Mutating a nanobody against a Helicobacter OB-domain protein

The target was a transport-associated OB type 1 domain-containing protein from Helicobacter, or possibly one domain of it: MNKIEGNLVALDSLLEISRLKVVAGDKVFFVLLLEQSLKDFMQKPLTLSFKENNILVAKKIQGAQNVFKSSILKIEEDTLFMRLSLECKEAKGGKIHALVPKNEELRELKEVDWCVLESEIMVIF

The starting binder was a nanobody: EVQLLESGGGLVQPGGSLRLSCAASGRTSSLNTIGWFRQAPGKGREFVATIILIVDDTYYGDSVKGRFTISRDNSKNTAYLQMNSLRAEDTAVYYCAASTNTWIIPGRASGYSYWGQGTQVTVSS

Modelled complex:
């Protein structure tokens, strides 16, 4: 599992949905939550957590939020999947892990773009 | 459509131990958080402990830190509260609570949508 410590710096709400802007070191994350009563947490620390299999990885990702560029540190493989270790100083352990279907193009890259959907992030206040 | 069933409550002497269990059933695949609250006679509900299932992170109320341990089994459908060094002030009805939200404030009861019926713990000579 992937964990990133950050601070809530902005909050927009409409109806039952809030969109959080979270700063973690040099990275900015956006998160969608079903909750309206979060303004008391402005400027306070929080933890972002997301699953390894909810991460998109490609040579280039455009037009989405929560897109980051990282060096590939390690690739572990089985019959169907690759588990990438990607450099991320903001993350616990200095890296994130992405579990993706086998892709020969990724094996030859030194850097990739990775992305986590705003709705696939767990927030712990 | 999540049901929670507590067990393991009872009468114990001061300094003794008990282990509470919370079995979740129904649509459990969406559960993200299981926790424990307690309510002593004439008092409001008090946060005891919570576990974030995806990352196994645990949080405790100040009055139980170092004495109580929350855990879960590999099936992820049962959570346990190991209560050691019990004191008279631990006497209460203990409620299991759970959340499917992608966010949690561990000590805030309103963030938990599913509740068990409670199990009585009595610490007395």
């Amino acid at each position: 599992m992937n964990k990133i410590e950050g601070n809530l710096v902005a909050l927009d709400s409409l109806l039952e949905i809030s969109r959080l802007k979270v700063v973690a070191g040099d990275k900015v994350f956006f998160v969608l939550l079903l909750e309206q009563s979060l303004k008391d947490f402005m400027q306070k620390p929080l933890t972002l957590s997301f699953k390894e299999n909810n991460i998109l990885v490609a040579k280039k990702i455009q037009g989405a939020q929560n897109v980051f560029k990282s060096s590939i540190l390690k690739i572990e493989e089985d019959t169907l999947f690759m588990r990438l270790s990607l450099e991320c100083k903001e993350a616990k352990g200095g890296k994130i892990h992405a579990l993706v279907p086998k892709n020969e193009e990724l094996r030859e890259l030194k850097e990739v773009d990775w992305c986590v959907l705003e709705s696939e992030i767990m927030v712990i206040f | 459509e999540v049901q929670l069933l507590e067990s393991g409550g009872g009468l114990v002497q001061p300094g003794g131990s008990l282990r509470l269990s919370c079995a979740a059933s129904g649509r459990t695949s969406s559960l993200n958080t299981i926790g424990w609250f307690r309510q002593a006679p004439g008092k409001g509900r008090e946060f005891v402990a919570t576990i974030i299932l995806i990352v196994d992170d645990t949080y405790y109320g100040d009055s139980v830190k170092g004495r109580f341990t929350i855990s879960r089994d590999n099936s992820k459908n049962t959570a346990y509260l190991q209560m050691n060094s019990l004191r008279a002030e631990d006497t209460a009805v203990y409620y299991c609570a759970a959340s499917t939200n992608t966010w949690i404030i561990p000590g805030r009861a309103s963030g938990y949508s599913y509740w068990g019926q409670g199990t009585q713990v009595t610490v007395s000579s």

Residues are numbered sequentially along each chain, not by an antibody scheme. Every structure and outcome here was computed, and none was measured.

The site centred on the target's C-terminal strand. The binder's CDR3 loop lay alongside it, making backbone hydrogen bonds with target Val123 and Phe125, while CDR1 touched target Met122 and CDR2 covered target Ile124, Met1 and Lys3. Each candidate was made from, and compared with, the best design so far, called the parent.

The first candidate combined Asp57Asn and Trp103Phe. Asp57 had formed a salt bridge with target Lys3, and Trp103 had rested against target Leu33, Glu35, Val123 and Phe125 while hydrogen-bonding to the Leu34 backbone. The candidate was predicted to bind far more weakly and was dropped. No reliable pose emerged, so either the lost charge or the smaller ring could have been responsible.

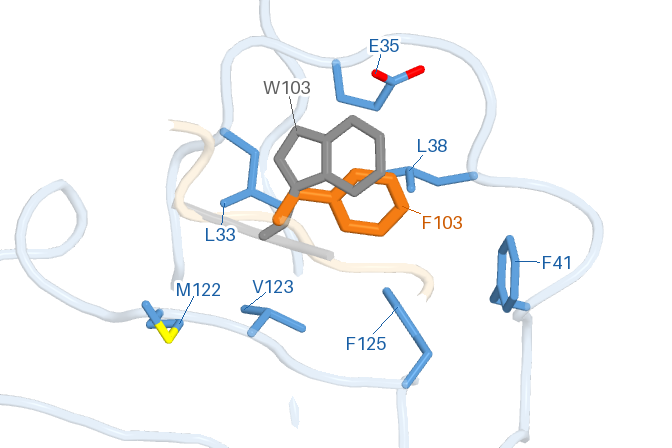
Trp103Phe near target Leu33, Glu35 and Phe125, with the old side chain gray, the new one orange and target residues blue. Each close-up shows one of several predicted models, with close polar atoms joined by dashes; a bond that most other predictions lack is treated as absent in the text.

Next, Asp57Ala removed the charge facing target Lys3, and Tyr59Arg replaced a ring lying on target Ile124. Predicted binding was weaker, and the parent stayed. The new contacts could not be placed with confidence, but trading an acid for a base near a lysine and a hydrophobic side chain was plausibly unfavorable.

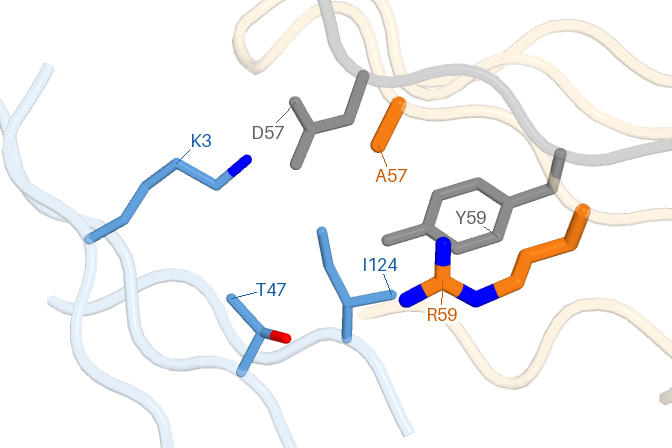
Tyr59Arg and Asp57Ala with target Lys3, Thr47 and Ile124.

Asp57Asn was then paired with Ile104Glu. Ile104 had touched target Met122 and Ile124, its backbone bonding to target Val123 and Phe125. This pair was predicted to bind far more weakly and was discarded. Its geometry was uncertain, though a carboxylate on that nonpolar surface would be costly to desolvate, on top of losing the salt bridge.

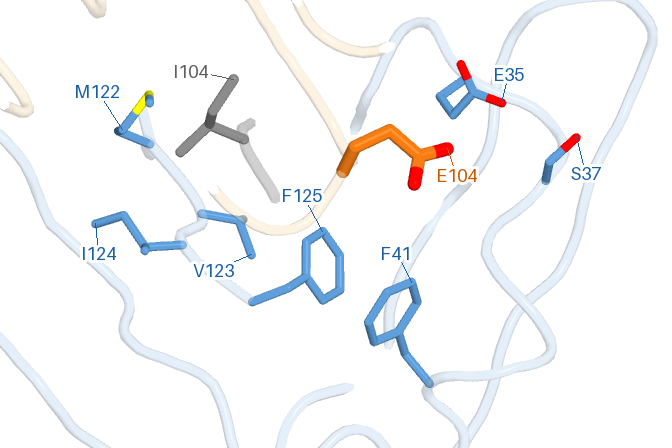
Ile104Glu laid onto the parent's pose, with target Met122, Val123 and Ile124.

Ile105Leu and Pro106Thr altered an isoleucine that met target Phe41 and Phe125 and a proline that met target Ile124. Much weaker binding was predicted, so neither was kept. No dependable structure resulted; different branching or the loss of proline's rigidity may have unsettled the loop.

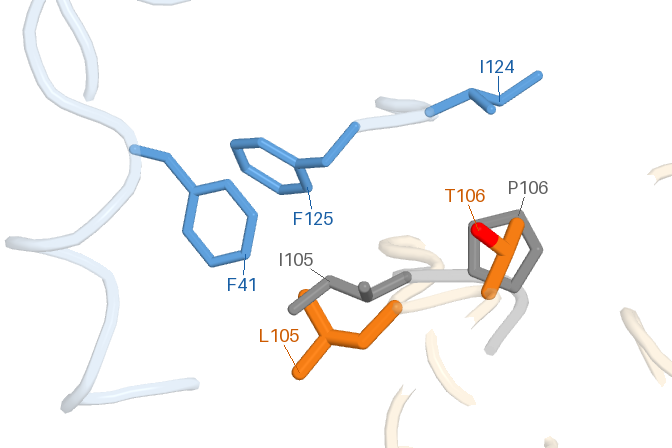
Ile105Leu and Pro106Thr with target Phe41, Ile124 and Phe125.

Asp57Tyr and Ile104Met revisited the partner of target Lys3 and the residue over target Met122 and Ile124. The candidate was predicted to bind far more weakly and was set aside, again without a trustworthy pose. Every candidate lacking Asp57 had fared worse, suggesting that its charge mattered, although each had carried a second mutation.

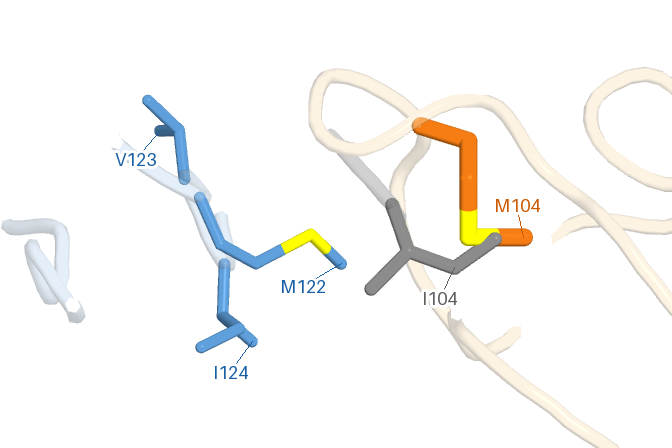
Ile104Met laid onto the parent's pose, with target Met122, Val123 and Ile124.

In CDR2, Ile54Asp and Val55Leu changed neighbors that both touched target Met1, with Ile54 also reaching target Lys51 and Val55 target Lys3. This candidate was predicted to bind more tightly and became the parent. Both new residues stayed against Met1, and Leu55 reached target Ser49. An acid near lysines or the longer leucine may have helped, though Asp54 showed no salt bridge in this model.

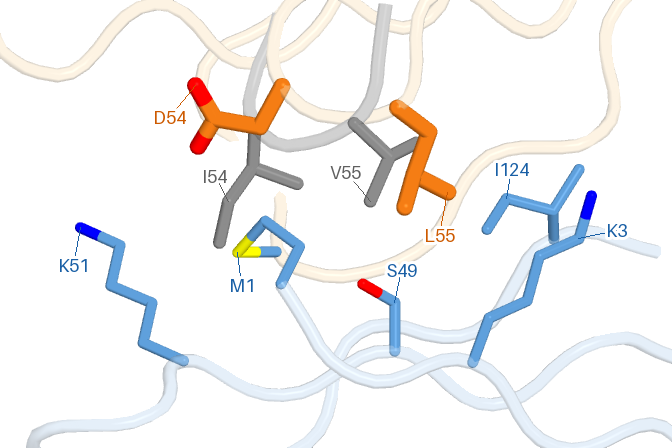
Val55Leu and Ile54Asp with target Met1, Lys3, Ser49 and Lys51.

Asn101Arg and Trp103Ser followed. Asn101 had only grazed target Met122, whereas Trp103 had filled the space by target Leu33, Glu35, Val123 and Phe125. Tighter binding was predicted, and both mutations were carried forward. The binder shifted, with Arg101 lying against target Leu34 and Ser103 touching target Ser119 and hydrogen-bonding to the target backbone at Leu32 and Ile121. Binder Asn32 and Thr102 gained hydrogen bonds to target Lys51 and Glu120, respectively, while some packing was lost, including that of binder Ile52 on target Ile124. Removing the bulky ring may have allowed this more polar fit, but the arginine could have contributed too.

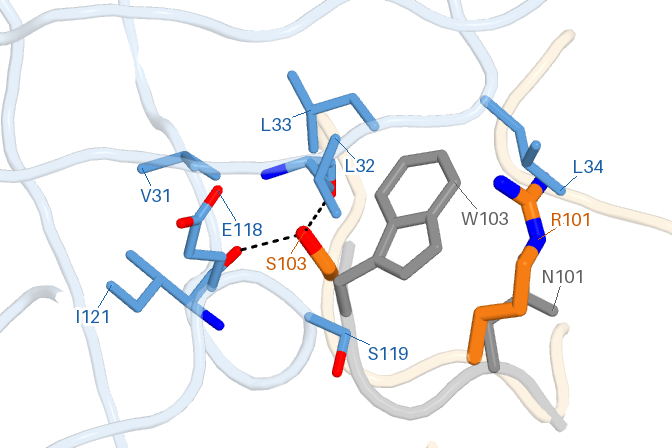
Trp103Ser and Asn101Arg, with the old binder laid onto the new pose beside target Leu32, Leu34, Ser119 and Ile121.

Thr100Ser and Thr102Leu replaced one threonine with no lasting target contact and another bonded to target Glu120. Predicted binding was about the same, and the parent was retained. Leu102 lay against target Met1 and Lys51, perhaps exchanging a hydrogen bond for packing of similar worth.

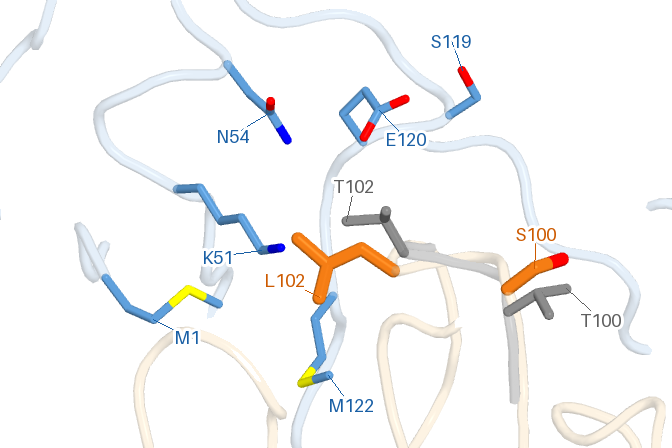
Thr102Leu and Thr100Ser with target Met1, Lys51, Glu120 and Met122.

Asp54Glu lengthened an acid that by now formed a salt bridge with target Lys51, and Leu55Val shortened a side chain touching target Met1 and Lys51. The prediction hardly moved, and the pair was not adopted. Glu54 kept the bridge and Val55 still met Met1, so chemistry seemed to matter more than length here.

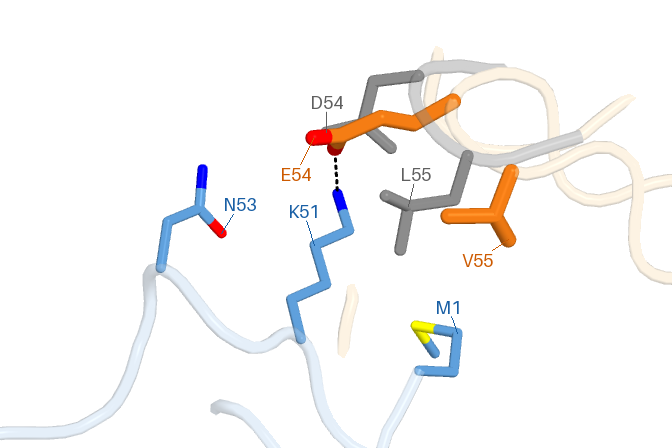
Asp54Glu and Leu55Val with target Met1, Lys51 and Asn53.

Leu55Gly removed that same leucine side chain, while Ile104Val trimmed a residue that touched target Met122 and bonded to the Val123 backbone. The candidate was predicted to bind about as tightly as the parent, which stayed. In a shifted pose, Gly55 made no stable contact, but Val104 added packing on target Ile124 and a backbone bond to target Phe125. Gains and losses may have cancelled.

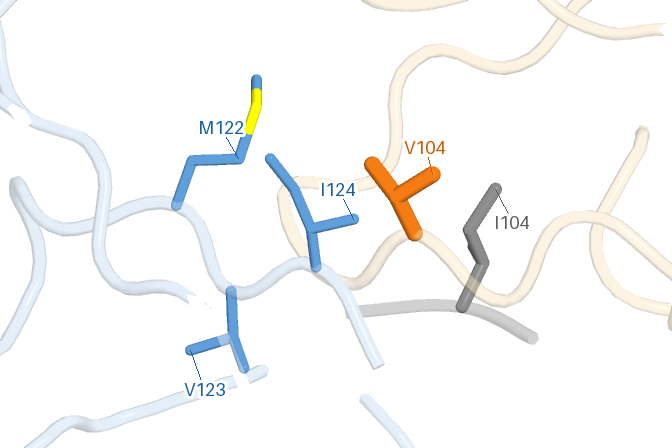
Ile104Val, with the old binder laid onto the new pose beside target Met122, Val123 and Ile124.

Ile105Arg and Pro106Tyr came next. Ile105 had sat among target Leu33, Glu35, Leu38 and Phe125, and Pro106 against target Met122 and Ile124. Predicted binding fell sharply, and the candidate was rejected. No convincing pose was found; a charge and a large ring probably suited this mostly hydrophobic patch poorly.

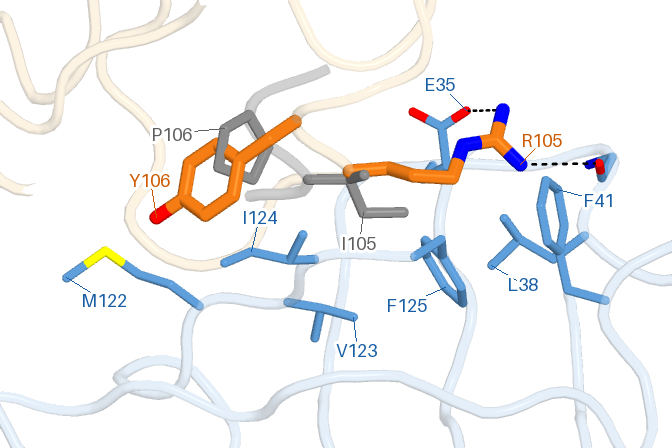
Ile105Arg and Pro106Tyr with target Leu38, Phe41, Ile124 and Phe125.

Thr102Leu returned, this time with Thr33Ala in CDR1. Binder Thr33 had just brushed target Met122, and Thr102 had bonded to target Glu120. The combination was predicted to bind more tightly and became the parent. Ala33 had no persistent contact, while Leu102 covered target Met122 and made a backbone bond with Val123. The pose shifted, returning binder Asn32 to target Met122 and binder Ile52 to target Ile124, and breaking Asp54's salt bridge. Better strand pairing was a plausible reason, but leucine had brought no gain alongside Thr100Ser and could not take sole credit.

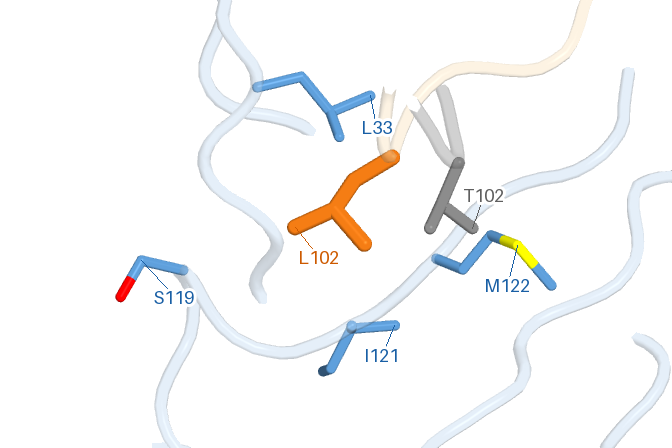
Thr102Leu, with the old binder laid onto the new pose beside target Leu33, Ile121 and Met122.

Ile104Gln was combined with Arg108His. Ile104 had lain over target Met122 and Ile124 with backbone bonds to Val123 and Phe125; Arg108 had formed a salt bridge with target Glu35 and bonded to the target backbone at Gln36 and Ser37. The candidate was predicted to bind far more weakly and was dropped. As the binder moved, Gln104 lost hold of target Ile124 and Phe125. His108 touched target Phe41 and hydrogen-bonded to Glu35, but lacked arginine's salt bridge and backbone bonds. Either set of losses could explain the decline.

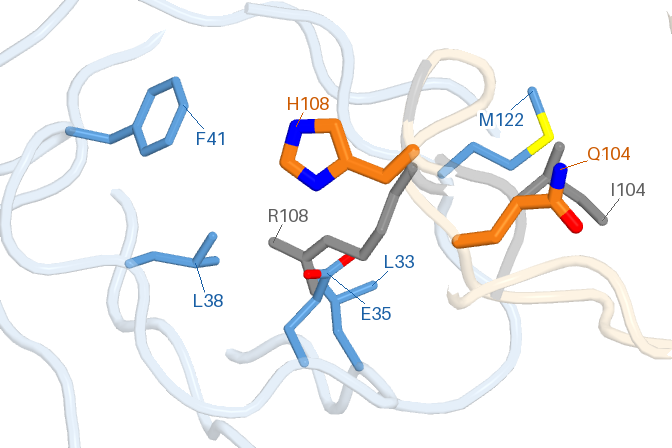
Ile104Gln and Arg108His, with the old binder laid onto the new pose beside target Glu35, Phe41 and Met122.

Gly111Ser and Ser113Asn changed CDR3 residues that made no consistent contact with the target. The prediction was for tighter binding, and both were kept. Neither new residue engaged the target. Elsewhere, Leu55 reached target Lys3, Pro106 met target Ile124, Ile104 lost its packing, and Asp57 came near the like-charged target Glu5. These contacts did not clearly explain the gain; an effect on loop shape was possible.

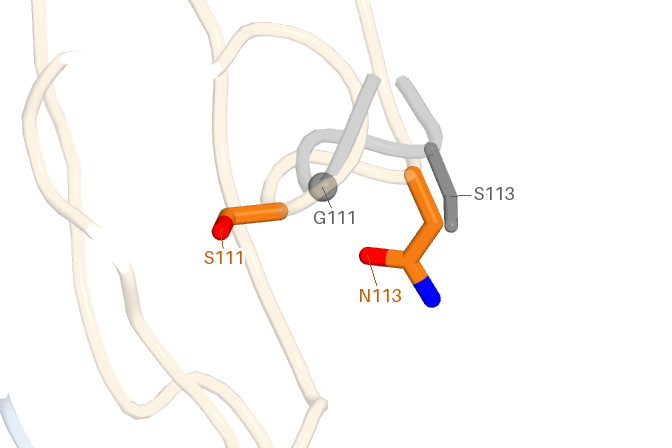
Gly111Ser and Ser113Asn, with no target residue near enough to draw.

Tyr59Phe and Pro106Leu altered residues that both rested on target Ile124. This candidate was predicted to bind more weakly, leaving the parent in place. Both replacements still touched Ile124, so the contacts gave no explanation. The tyrosine hydroxyl or proline's backbone constraint may have mattered.

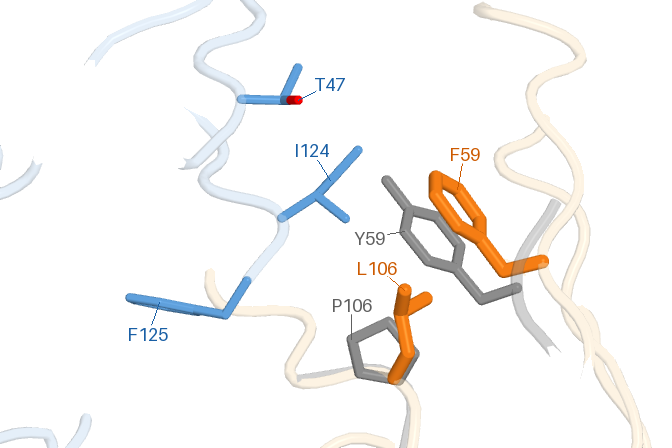
Pro106Leu and Tyr59Phe with target Thr47, Ile124 and Phe125.

Asp56Gly and Thr100Ser changed positions with no regular partner on the target. Predicted binding was essentially unchanged, and the parent stood. The new residues also made no lasting contact, consistent with tolerant positions.

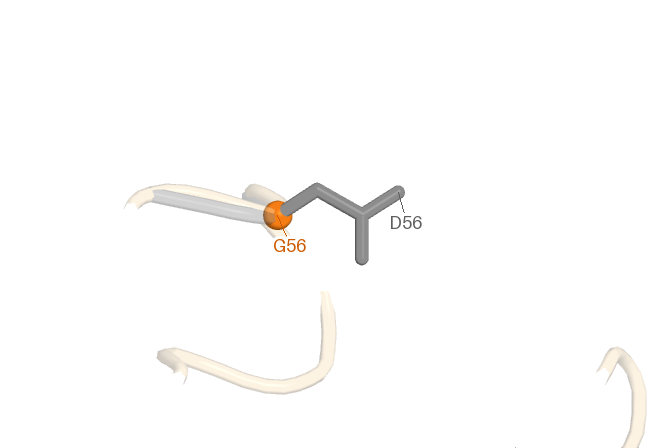
Asp56Gly, with no target residue near enough to draw.

The best design overall carried Thr33Ala, Ile54Asp, Val55Leu, Asn101Arg, Thr102Leu, Trp103Ser, Gly111Ser and Ser113Asn. It had a confidently modelled interface and was predicted to bind far more tightly than the starting nanobody.

Its sequence was: EVQLLESGGGLVQPGGSLRLSCAASGRTSSLNAIGWFRQAPGKGREFVATIILDLDDTYYGDSVKGRFTISRDNSKNTAYLQMNSLRAEDTAVYYCAASTRLSIIPGRASSYNYWGQGTQVTVSS

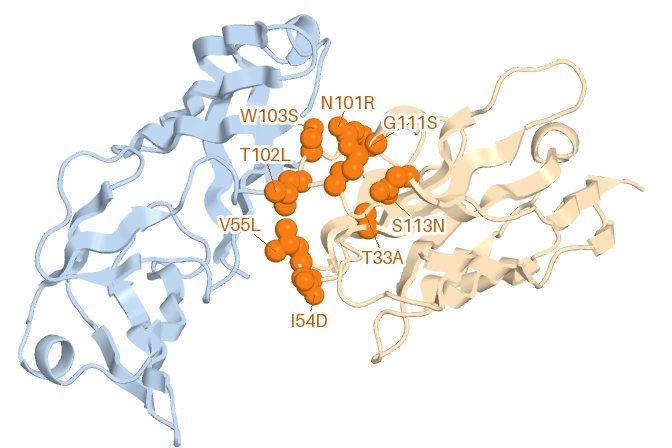
The final complex, with the target pale blue, the binder pale orange and side chains that differ from the start as orange spheres.

Against this target, the predictions favored a CDR3 whose backbone paired with target Val123 and Phe125 through positions 102 and 104, with nonpolar side chains along that stretch. Binder Leu102 and Asn32 covered target Met122, Ile105 met target Phe41 and Phe125, and Pro106, Ile52 and Tyr59 surrounded target Ile124. Around target Glu35, the favored arrangement was polar, with arginines at 101 and 108 and a small serine at 103. In CDR2, it included Asp57 facing target Lys3 and an acid at 54, while position 55 tolerated several sizes.

The predictions disfavored candidates that removed the charge at 57, replaced Tyr59, Ile105, Pro106 or Arg108, or put glutamate, glutamine or methionine at 104, where isoleucine and valine were both accommodated. Because mutations came in pairs, each of these preferences for a single position remains an inference.